# Substitutions in a minibinder against UPF0102 protein SAMN02745176_02246

The target was UPF0102 protein SAMN02745176_02246.

Target sequence: MDNRILGEKGEKAAAEYLENKGYRIIERNYKCKLGEIDIIAADNDTIAFIEVKTRSSDNFGQPGEAVNYYKQRKIVQTALSYICDKNLFDWMSRFDVVEVITDNERIIDINLIKNAFEYSGKYGY

Starting binder sequence: MKKNSKLKIKVKEEELDNGYKKIIIGYKFEGDERYTVIIIEYDDDDNEEIEEEEVTEEEVKKLI

Computed backbone of the complex, before any changes:
């Protein structure tokens, strides 16, 4: 399976998973001049900017790789632009990661990591 | 004790002589004293964050 097609399948599954968790999907595959965000969704009165990461089960026993610092900065920049463009200043916001685990191009597990990183330039914990 | 994520954001965009653009984004959480300022240069294909620093509210007003 093409990596692009597998990525699209993972993002669709992530969106469905988030809806089952009570999120309301606002945007998918948001792009602007500053970067990209896979999913933007409302979780009650908080706007979540969500990165979807696909991991093969062949890495069994290894923890999922964190979103690297460069990618975090692109997501933050894009989120700030989005908040301004959509006039969302009254909302709280955060950054989540959805990890999609595959085996032979089948999705076998999905994990949500809330508050995976922050706006600051420091690496988050 | 998670900090409230509501933000104050200021944005300024400038066009450079070479067709590149410069965007200055200042943001802070409500209640914080200082802004974080990010400066990005971009064109149709690429963007790069060239600076990030904390500044006073007075300083951000001079930038944005």
């Amino acid at each position: 399976m093409d990596n692009r097609i597998l990525g699209e399948k993972g993002e669709k599954a992530a969106a469905e998973y988030l809806e089952n968790k009570g999120y309301r999907i606002i945007e998918r595959n948001y792009k602007c001049k500053l970067g990209e965000i896979d999913i933007i969704a409302a979780d009650n009165d908080t706007i979540a900017f969500i990165e979807v990461k696909t991991r093969s089960s062949d890495n069994f026993g290894q923890p999922g790789e964190a979103v690297n610092y460069y990618k975090q900065r692109k997501i933050v920049q894009t989120a700030l632009s989005y908040i301004c463009d959509k006039n969302l200043f009254d909302w709280m916001s955060r950054f989540d990661v959805v990890e999609v685990i595959t085996d032979n191009e089948r999705i076998i597990d999905i994990n949500l990591i809330k508050n995976a990183f922050e706006y600051s330039g420091k690496y988050g914990y | 004790m998670k900090k409230n994520s509501k933000l104050k954001i200021k944005v300024k965009e400038e066009e450079l002589d070479n067709g590149y653009k410069k965007i200055i984004i200042g943001y802070k959480f409500e209640g914080d004293e200082r802004y974080t300022v990010i400066i990005i240069e971009y064109d149709d294909d690429d963007n790069e964050e060239i600076e990030e620093e904390e500044v006073t509210e007075e300083e951000v007003k001079k930038l944005i």

All structures and binding outcomes described here were computed, not measured.

## Trial 1: K21E

K21E was predicted to be advantageous relative to the starting design, and the variant became the reference, the design that trials were built on and compared with. In the binder's second strand, K21 had made no lasting contact, whereas E21 formed a salt bridge with target K33. Placing an acid near this lysine probably helped. The binder also repositioned, bringing its M1 against target T46, M92 and R94 and giving up contacts with I83, C84 and Y119, so the salt bridge may not have been the whole explanation.

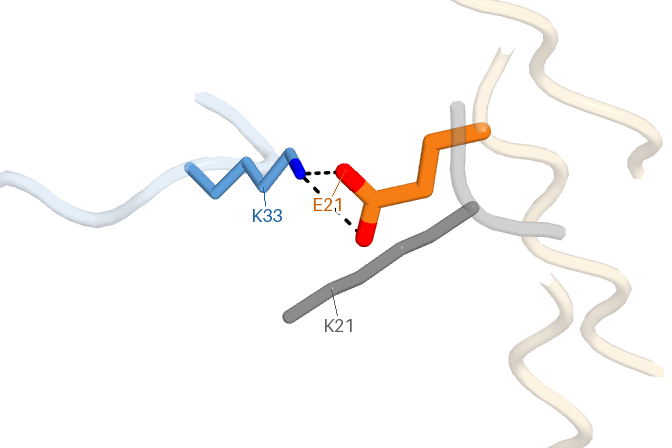
K21E beside target K33, with the old side chain in gray, the new one in orange and the target in blue. Only one of the repeated predictions is pictured each time, with dashes for its possible hydrogen bonds; some don't hold up in repeat predictions, and the text doesn't count them.

## Trial 2: N4I/V11K

The pair N4I/V11K was predicted to be tolerated, with no clear gain, and the reference stood. In the binder's N-terminal loop, N4 had lain against target I83, F89 and W91 and hydrogen-bonded to L88, W91 and S93; I4 met only M92. On the first strand, K11 replaced an unengaged valine and reached a target helix, hydrogen-bonding to S81, touching C84 and pairing with D85. The binder moved as well, and gains and losses may have cancelled.

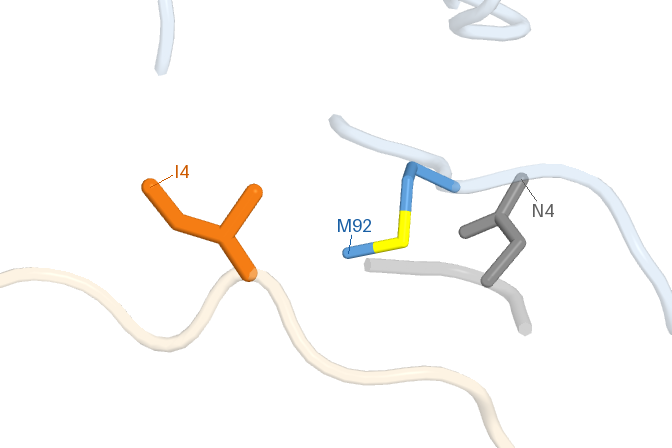
N4I with target M92, the earlier binder superimposed on the new pose.

## Trial 3: E52L

E52L was predicted to be severely damaging and was discarded. E52, on the binder's fourth strand, had formed a salt bridge with R73 on a target helix. Leucine could not pair with that charge and found no lasting contact of its own, and the binder settled differently. Because this was the only substitution, it suggested that the ion pair with R73 was an important anchor.

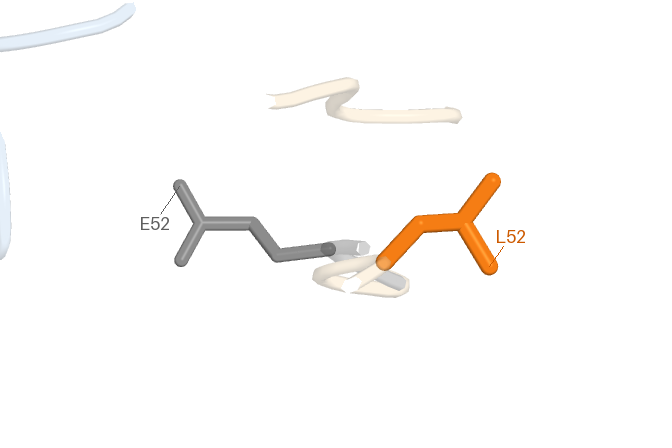
E52L, with the earlier binder superimposed on the new pose and no target residue near enough to be drawn.

## Trial 4: N4S/I23Y/E48D

Together, N4S/I23Y/E48D were predicted to be severely damaging, leaving the reference unchanged. Binder S4 only grazed target M92 and S93, in place of the asparagine's hydrogen-bond network. On the second strand, I23 had touched target K33 and L34, while the bulkier Y23 kept only L34. On the fourth, D48 lost the salt bridge that E48 had made with target K74, perhaps for lack of reach. The binder also moved, and no single substitution could be blamed.

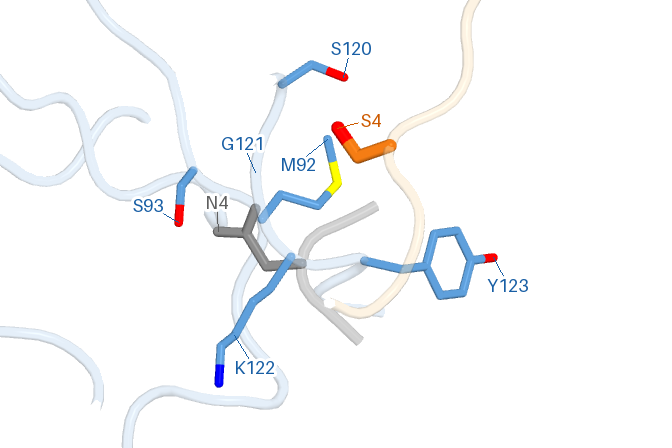
N4S near target M92, S93 and S120, the earlier binder overlaid on the new pose.

## Trial 5: K2R/F29E

K2R/F29E was predicted to be strongly damaging and was not kept. In the binder's N-terminal loop, R2 preserved the lysine's backbone hydrogen bond with target S93 and its contact with Y119. On the second strand, F29 had also rested against Y119, but E29 did not engage the target. A charge in place of a nonpolar neighbor of that ring was the likelier cause, although the substitutions were not separated.

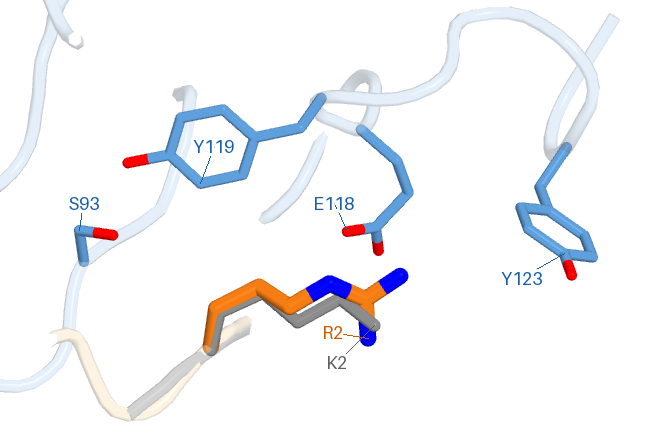
K2R among target S93, E118, Y119 and Y123.

## Trial 6: S5A/E52D

The prediction for S5A/E52D was damaging, so the reference remained. Binder S5, in the first strand, had made a backbone hydrogen bond with target F89; after the binder shifted, A5 only brushed M92 and S93. D52 still formed the salt bridge with target R73. The shorter acid may have held that pair in a poorer geometry, but the contacts did not establish which substitution was responsible.

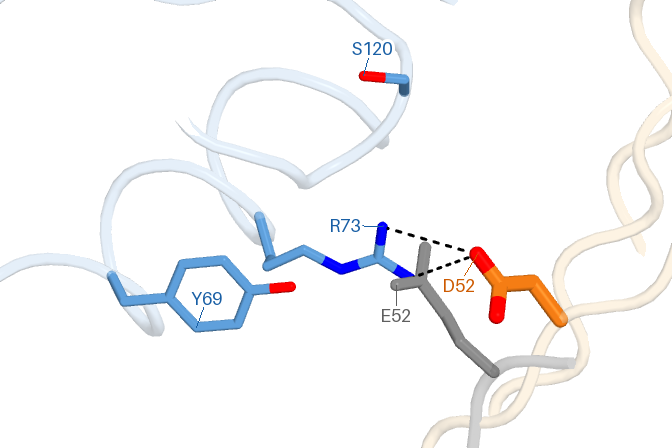
E52D with target Y69, R73 and S120.

## Trial 7: I23V/I25A/E48A

I23V/I25A/E48A was predicted to be severely damaging and was dropped. The variant could not be placed reliably on the target, so its contacts were unknown. In the reference, binder I23 and I25 had both covered target L34 from the second strand, and E48 had paired with target K74. Trimming both isoleucines while removing the acid plausibly weakened nonpolar packing and charge pairing at once.

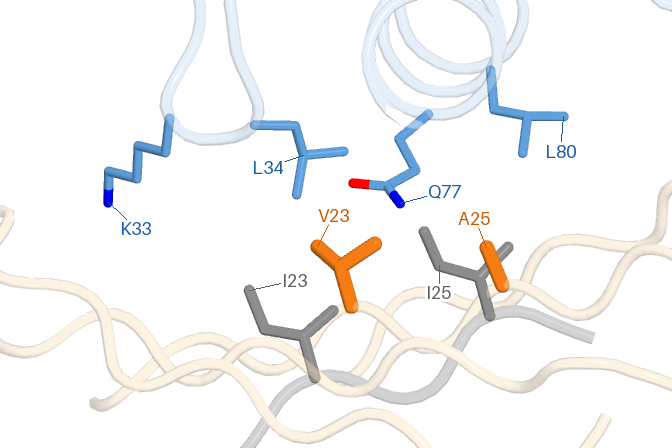
I25A and I23V with target K33, L34, Q77 and L80.

## Trial 8: M1L/I23L

Although chemically conservative, M1L/I23L was predicted to be severely damaging, and the reference was retained. Again the modelled placement was too uncertain to interpret. Binder M1 had lain against target T46, M92 and R94, with a backbone hydrogen bond to N115, and I23 against K33 and L34. Leucine differs in branching from both residues, so shape may have mattered. Every variant altered at position 23 had fared badly, though always with other substitutions present.

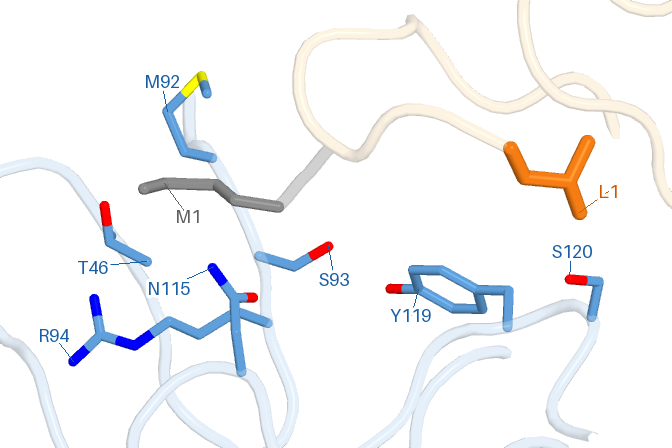
M1L near target T46, M92, R94 and N115, the variant superimposed on the earlier design's pose.

## Trial 9: S5A/I9V/V11K

S5A/I9V/V11K was predicted to be advantageous, and this variant became the reference. All three positions lay in the binder's first strand. A5 lost the serine's backbone bond to target F89 and only skimmed W91, M92 and S93. V9 kept the isoleucine's contacts with target L80 and C84 but not F89. Where V11 had been unengaged, K11 hydrogen-bonded to target S81 and formed a salt bridge with D85.

The binder repositioned, losing the contacts of M1 while its N4, K6 and L7 met target M92, D90 and Y119, respectively. The lysine's polar contacts were a plausible benefit, but V11K had brought no net gain in trial 2, so the credit belonged to the combination.

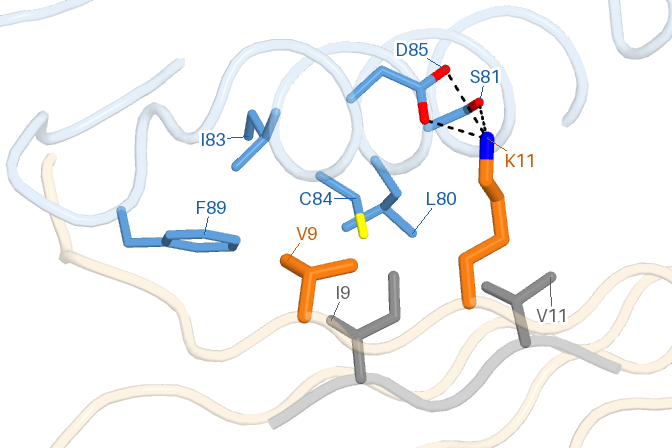
I9V and V11K with target L80, S81, C84, D85 and F89.

## Trial 10: M1S/Y42F

M1S/Y42F was predicted to be tolerated, but did not displace the reference. Binder M1 no longer held the target, and S1 added a hydrogen bond to target E118. On the third strand, F42 kept the tyrosine's contact with target K33 and also reached L34. The hydroxyl of Y42 therefore appeared dispensable, and the added contacts brought no clear benefit.

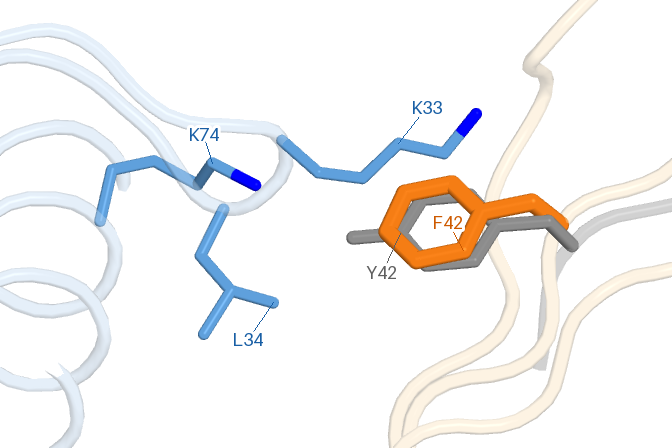
Y42F beside target K33, L34 and K74.

## Trial 11: Y27M/Y42I

Y27M/Y42I was predicted to be damaging and was set aside. On the binder's second strand, M27 still touched target L80 and Y119, but could not replace the tyrosine's hydrogen bond to the Y119 backbone. I42 retained contact with target K33, while a salt bridge from binder D46 to that lysine disappeared. The missing hydrogen bond was a reasonable suspect, as was the loss of either aromatic ring.

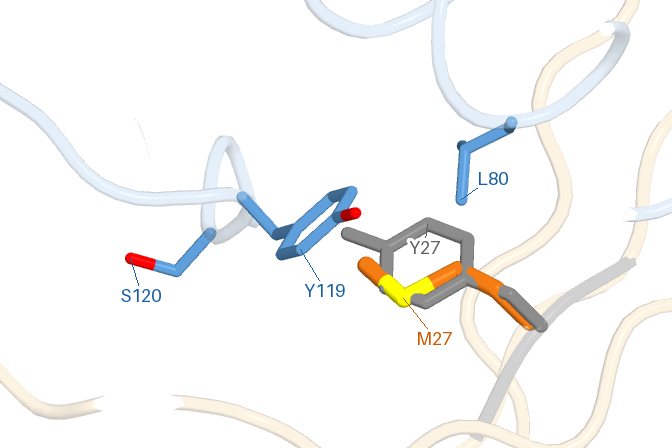
Y27M with target L80, Y119 and S120.

## Trial 12: N4Y/E48Y

A damaging effect was predicted for N4Y/E48Y, and neither substitution was carried forward. Binder Y4 touched target M92, as N4 had. E48 had made a salt bridge with target K74 and a hydrogen bond with Y70, whereas Y48 made no lasting contact. The D46 salt bridge to target K33 was also lost. Removal of the acid seemed the likelier cause, in line with trials 4 and 7, though position 48 was never changed alone.

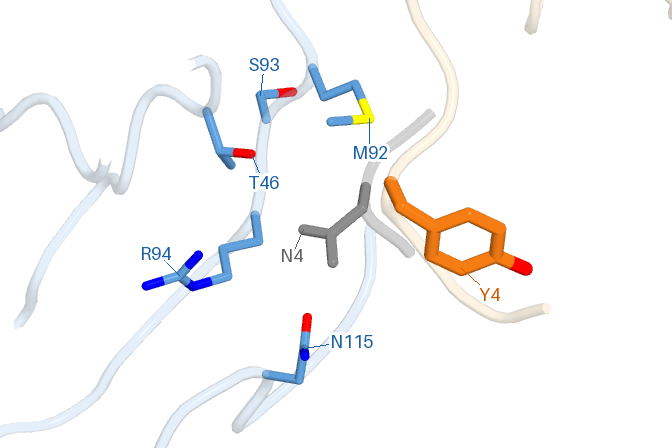
N4Y near target T46, M92, S93, R94 and N115.

## Trial 13: E41N

E41N was predicted to be tolerated, leaving the reference in place. Neither residue at this third-strand position engaged the target, and the neighboring binder I40 lost its contact with target Q77 at no evident cost. The charge at position 41 appeared to matter little.

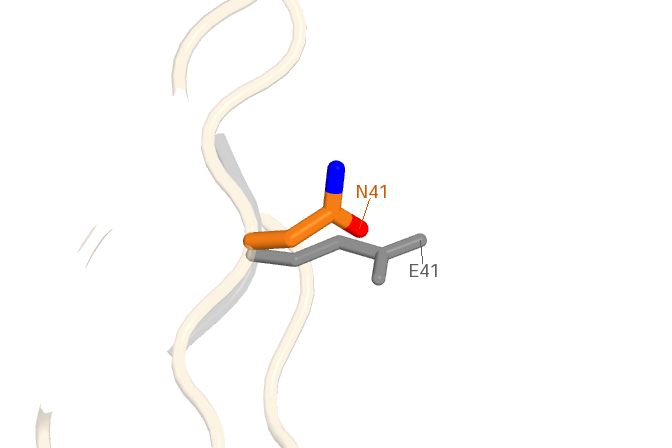
E41N, with no target residue close enough to be shown.

## Trial 14: E21W/F29I/Y42W

In combination, E21W/F29I/Y42W were predicted to be tolerated, and were not adopted. Binder W21 lost the salt bridge with target K33 but still lay against that residue, and W42 covered both K33 and L34. I29 only grazed target Y119 and S120, where F29 had rested on Y119. Aromatic packing along the lysine's aliphatic chain, or new hydrogen bonds from binder A5 to target S93, may have offset the losses.

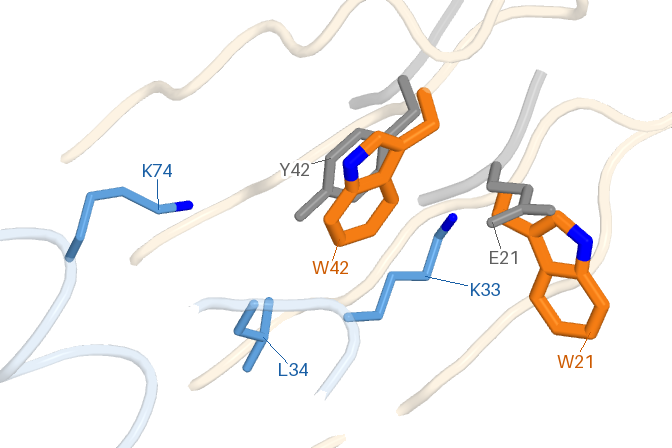
Y42W and E21W around target K33, L34 and K74.

## Trial 15: V9T

On its own, V9T was predicted to be damaging, and valine stayed. Binder V9 had sat against target L80 and C84, whereas T9 made only glancing contact with L80, I83, C84 and F89. Threonine resembles valine in shape but exchanges a methyl group for a hydroxyl, which found no hydrogen-bond partner on the target. Since both isoleucine and valine had fitted here, the patch appeared to need a nonpolar side chain.

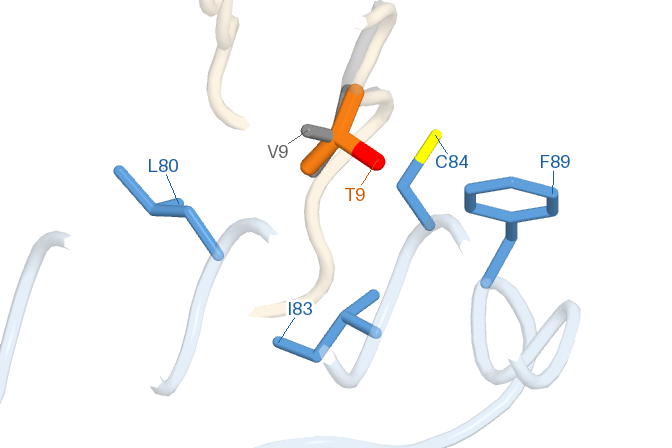
V9T facing target L80, I83, C84 and F89.

## Trial 16: K3Q

K3Q was predicted to be tolerated, with no effect large enough to change the reference. Lysine and glutamine at this binder loop position both touched target N115, suggesting that the contact did not depend on a positive charge.

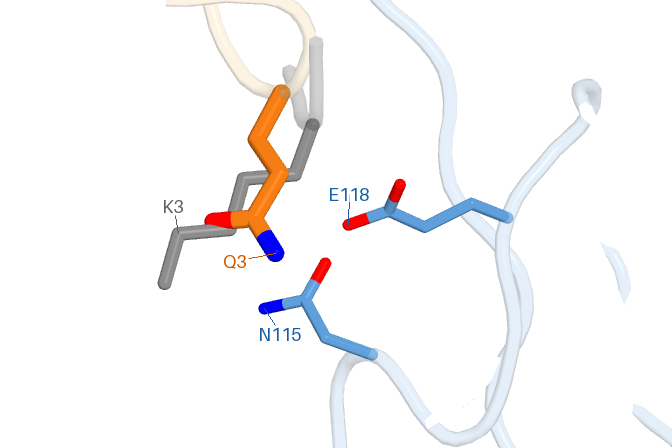
K3Q with target N115 and E118.

## Trial 17: N4I/K10R

The outcome predicted for N4I/K10R was neutral: the pair was tolerated but not retained. Binder I4 extended the asparagine's contact with target M92 to R94 and N115. On the first strand, R10 only brushed target C84, as K10 had. As in trial 2, a variant with isoleucine at position 4 showed no net gain.

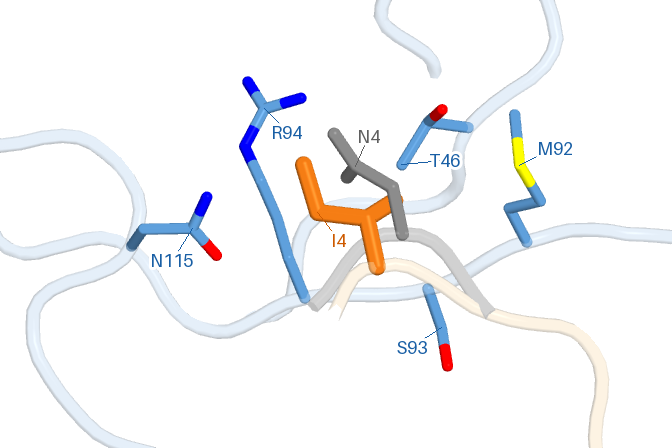
N4I among target T46, M92, S93, R94 and N115.

## Trial 18: F29V/E49T

F29V/E49T was predicted to be advantageous and gave the new reference. Binder V29 kept only a trace of the phenylalanine's contact with target Y119, and neither E49 nor T49, on the fourth strand, engaged the target. Elsewhere, binder A5 gained a backbone hydrogen bond with target S93 and a contact with Y119, and K11 reached C84, while contacts with Q77 and Y70 were lost. The smaller residue at 29 may have let the first strand settle closer, but the substituted residues' own contacts did not explain the gain.

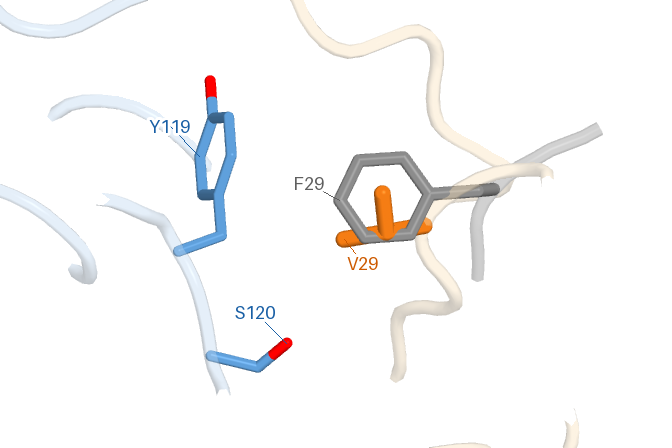
F29V beside target Y119 and S120.

## The final design

The best design overall came from trial 18 and carried S5A/I9V/V11K/K21E/F29V/E49T. It was predicted to be strongly advantageous relative to the start, with a confidently modelled interface.

Final binder sequence: MKKNAKLKVKKKEEELDNGYEKIIIGYKVEGDERYTVIIIEYDDDDNETIEEEEVTEEEVKKLI

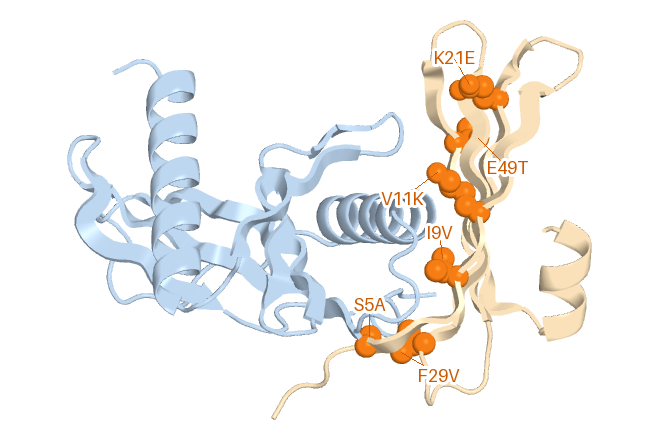
The whole final complex, with the target in pale blue, the binder in pale orange and side chains that differ from the start as orange spheres.

## What the target wanted from a binder

The predictions favored a nonpolar sheet face bordered by complementary charges. Binder V9 covered target L80, C84 and F89, I25 met L80, and I23 and I40 met L34. Binder Y27 bridged target L80 and Y119 and hydrogen-bonded to the Y119 backbone, while A5 paired with the backbone of target S93.

Around this face, the favored charges were binder E52 for target R73, E48 for K74, E21 and D46 for K33, and K11 for D85. The evidence was most direct for E52 and E21, each tested by a single substitution, although tryptophan could replace E21 in one combination. Position 42 accepted phenylalanine, tyrosine or tryptophan beside target K33, and position 29 needed no ring, with valine in the best design. Substitutions tried at positions 3, 10 and 41 made little difference.

The predictions argued most clearly against a polar residue at binder position 9 and against removing the acid at 52. With less certainty, because the substitutions came in groups, they also disfavored replacing I23, Y27 or E48, shrinking I25, shortening E52 and placing an acid at 29.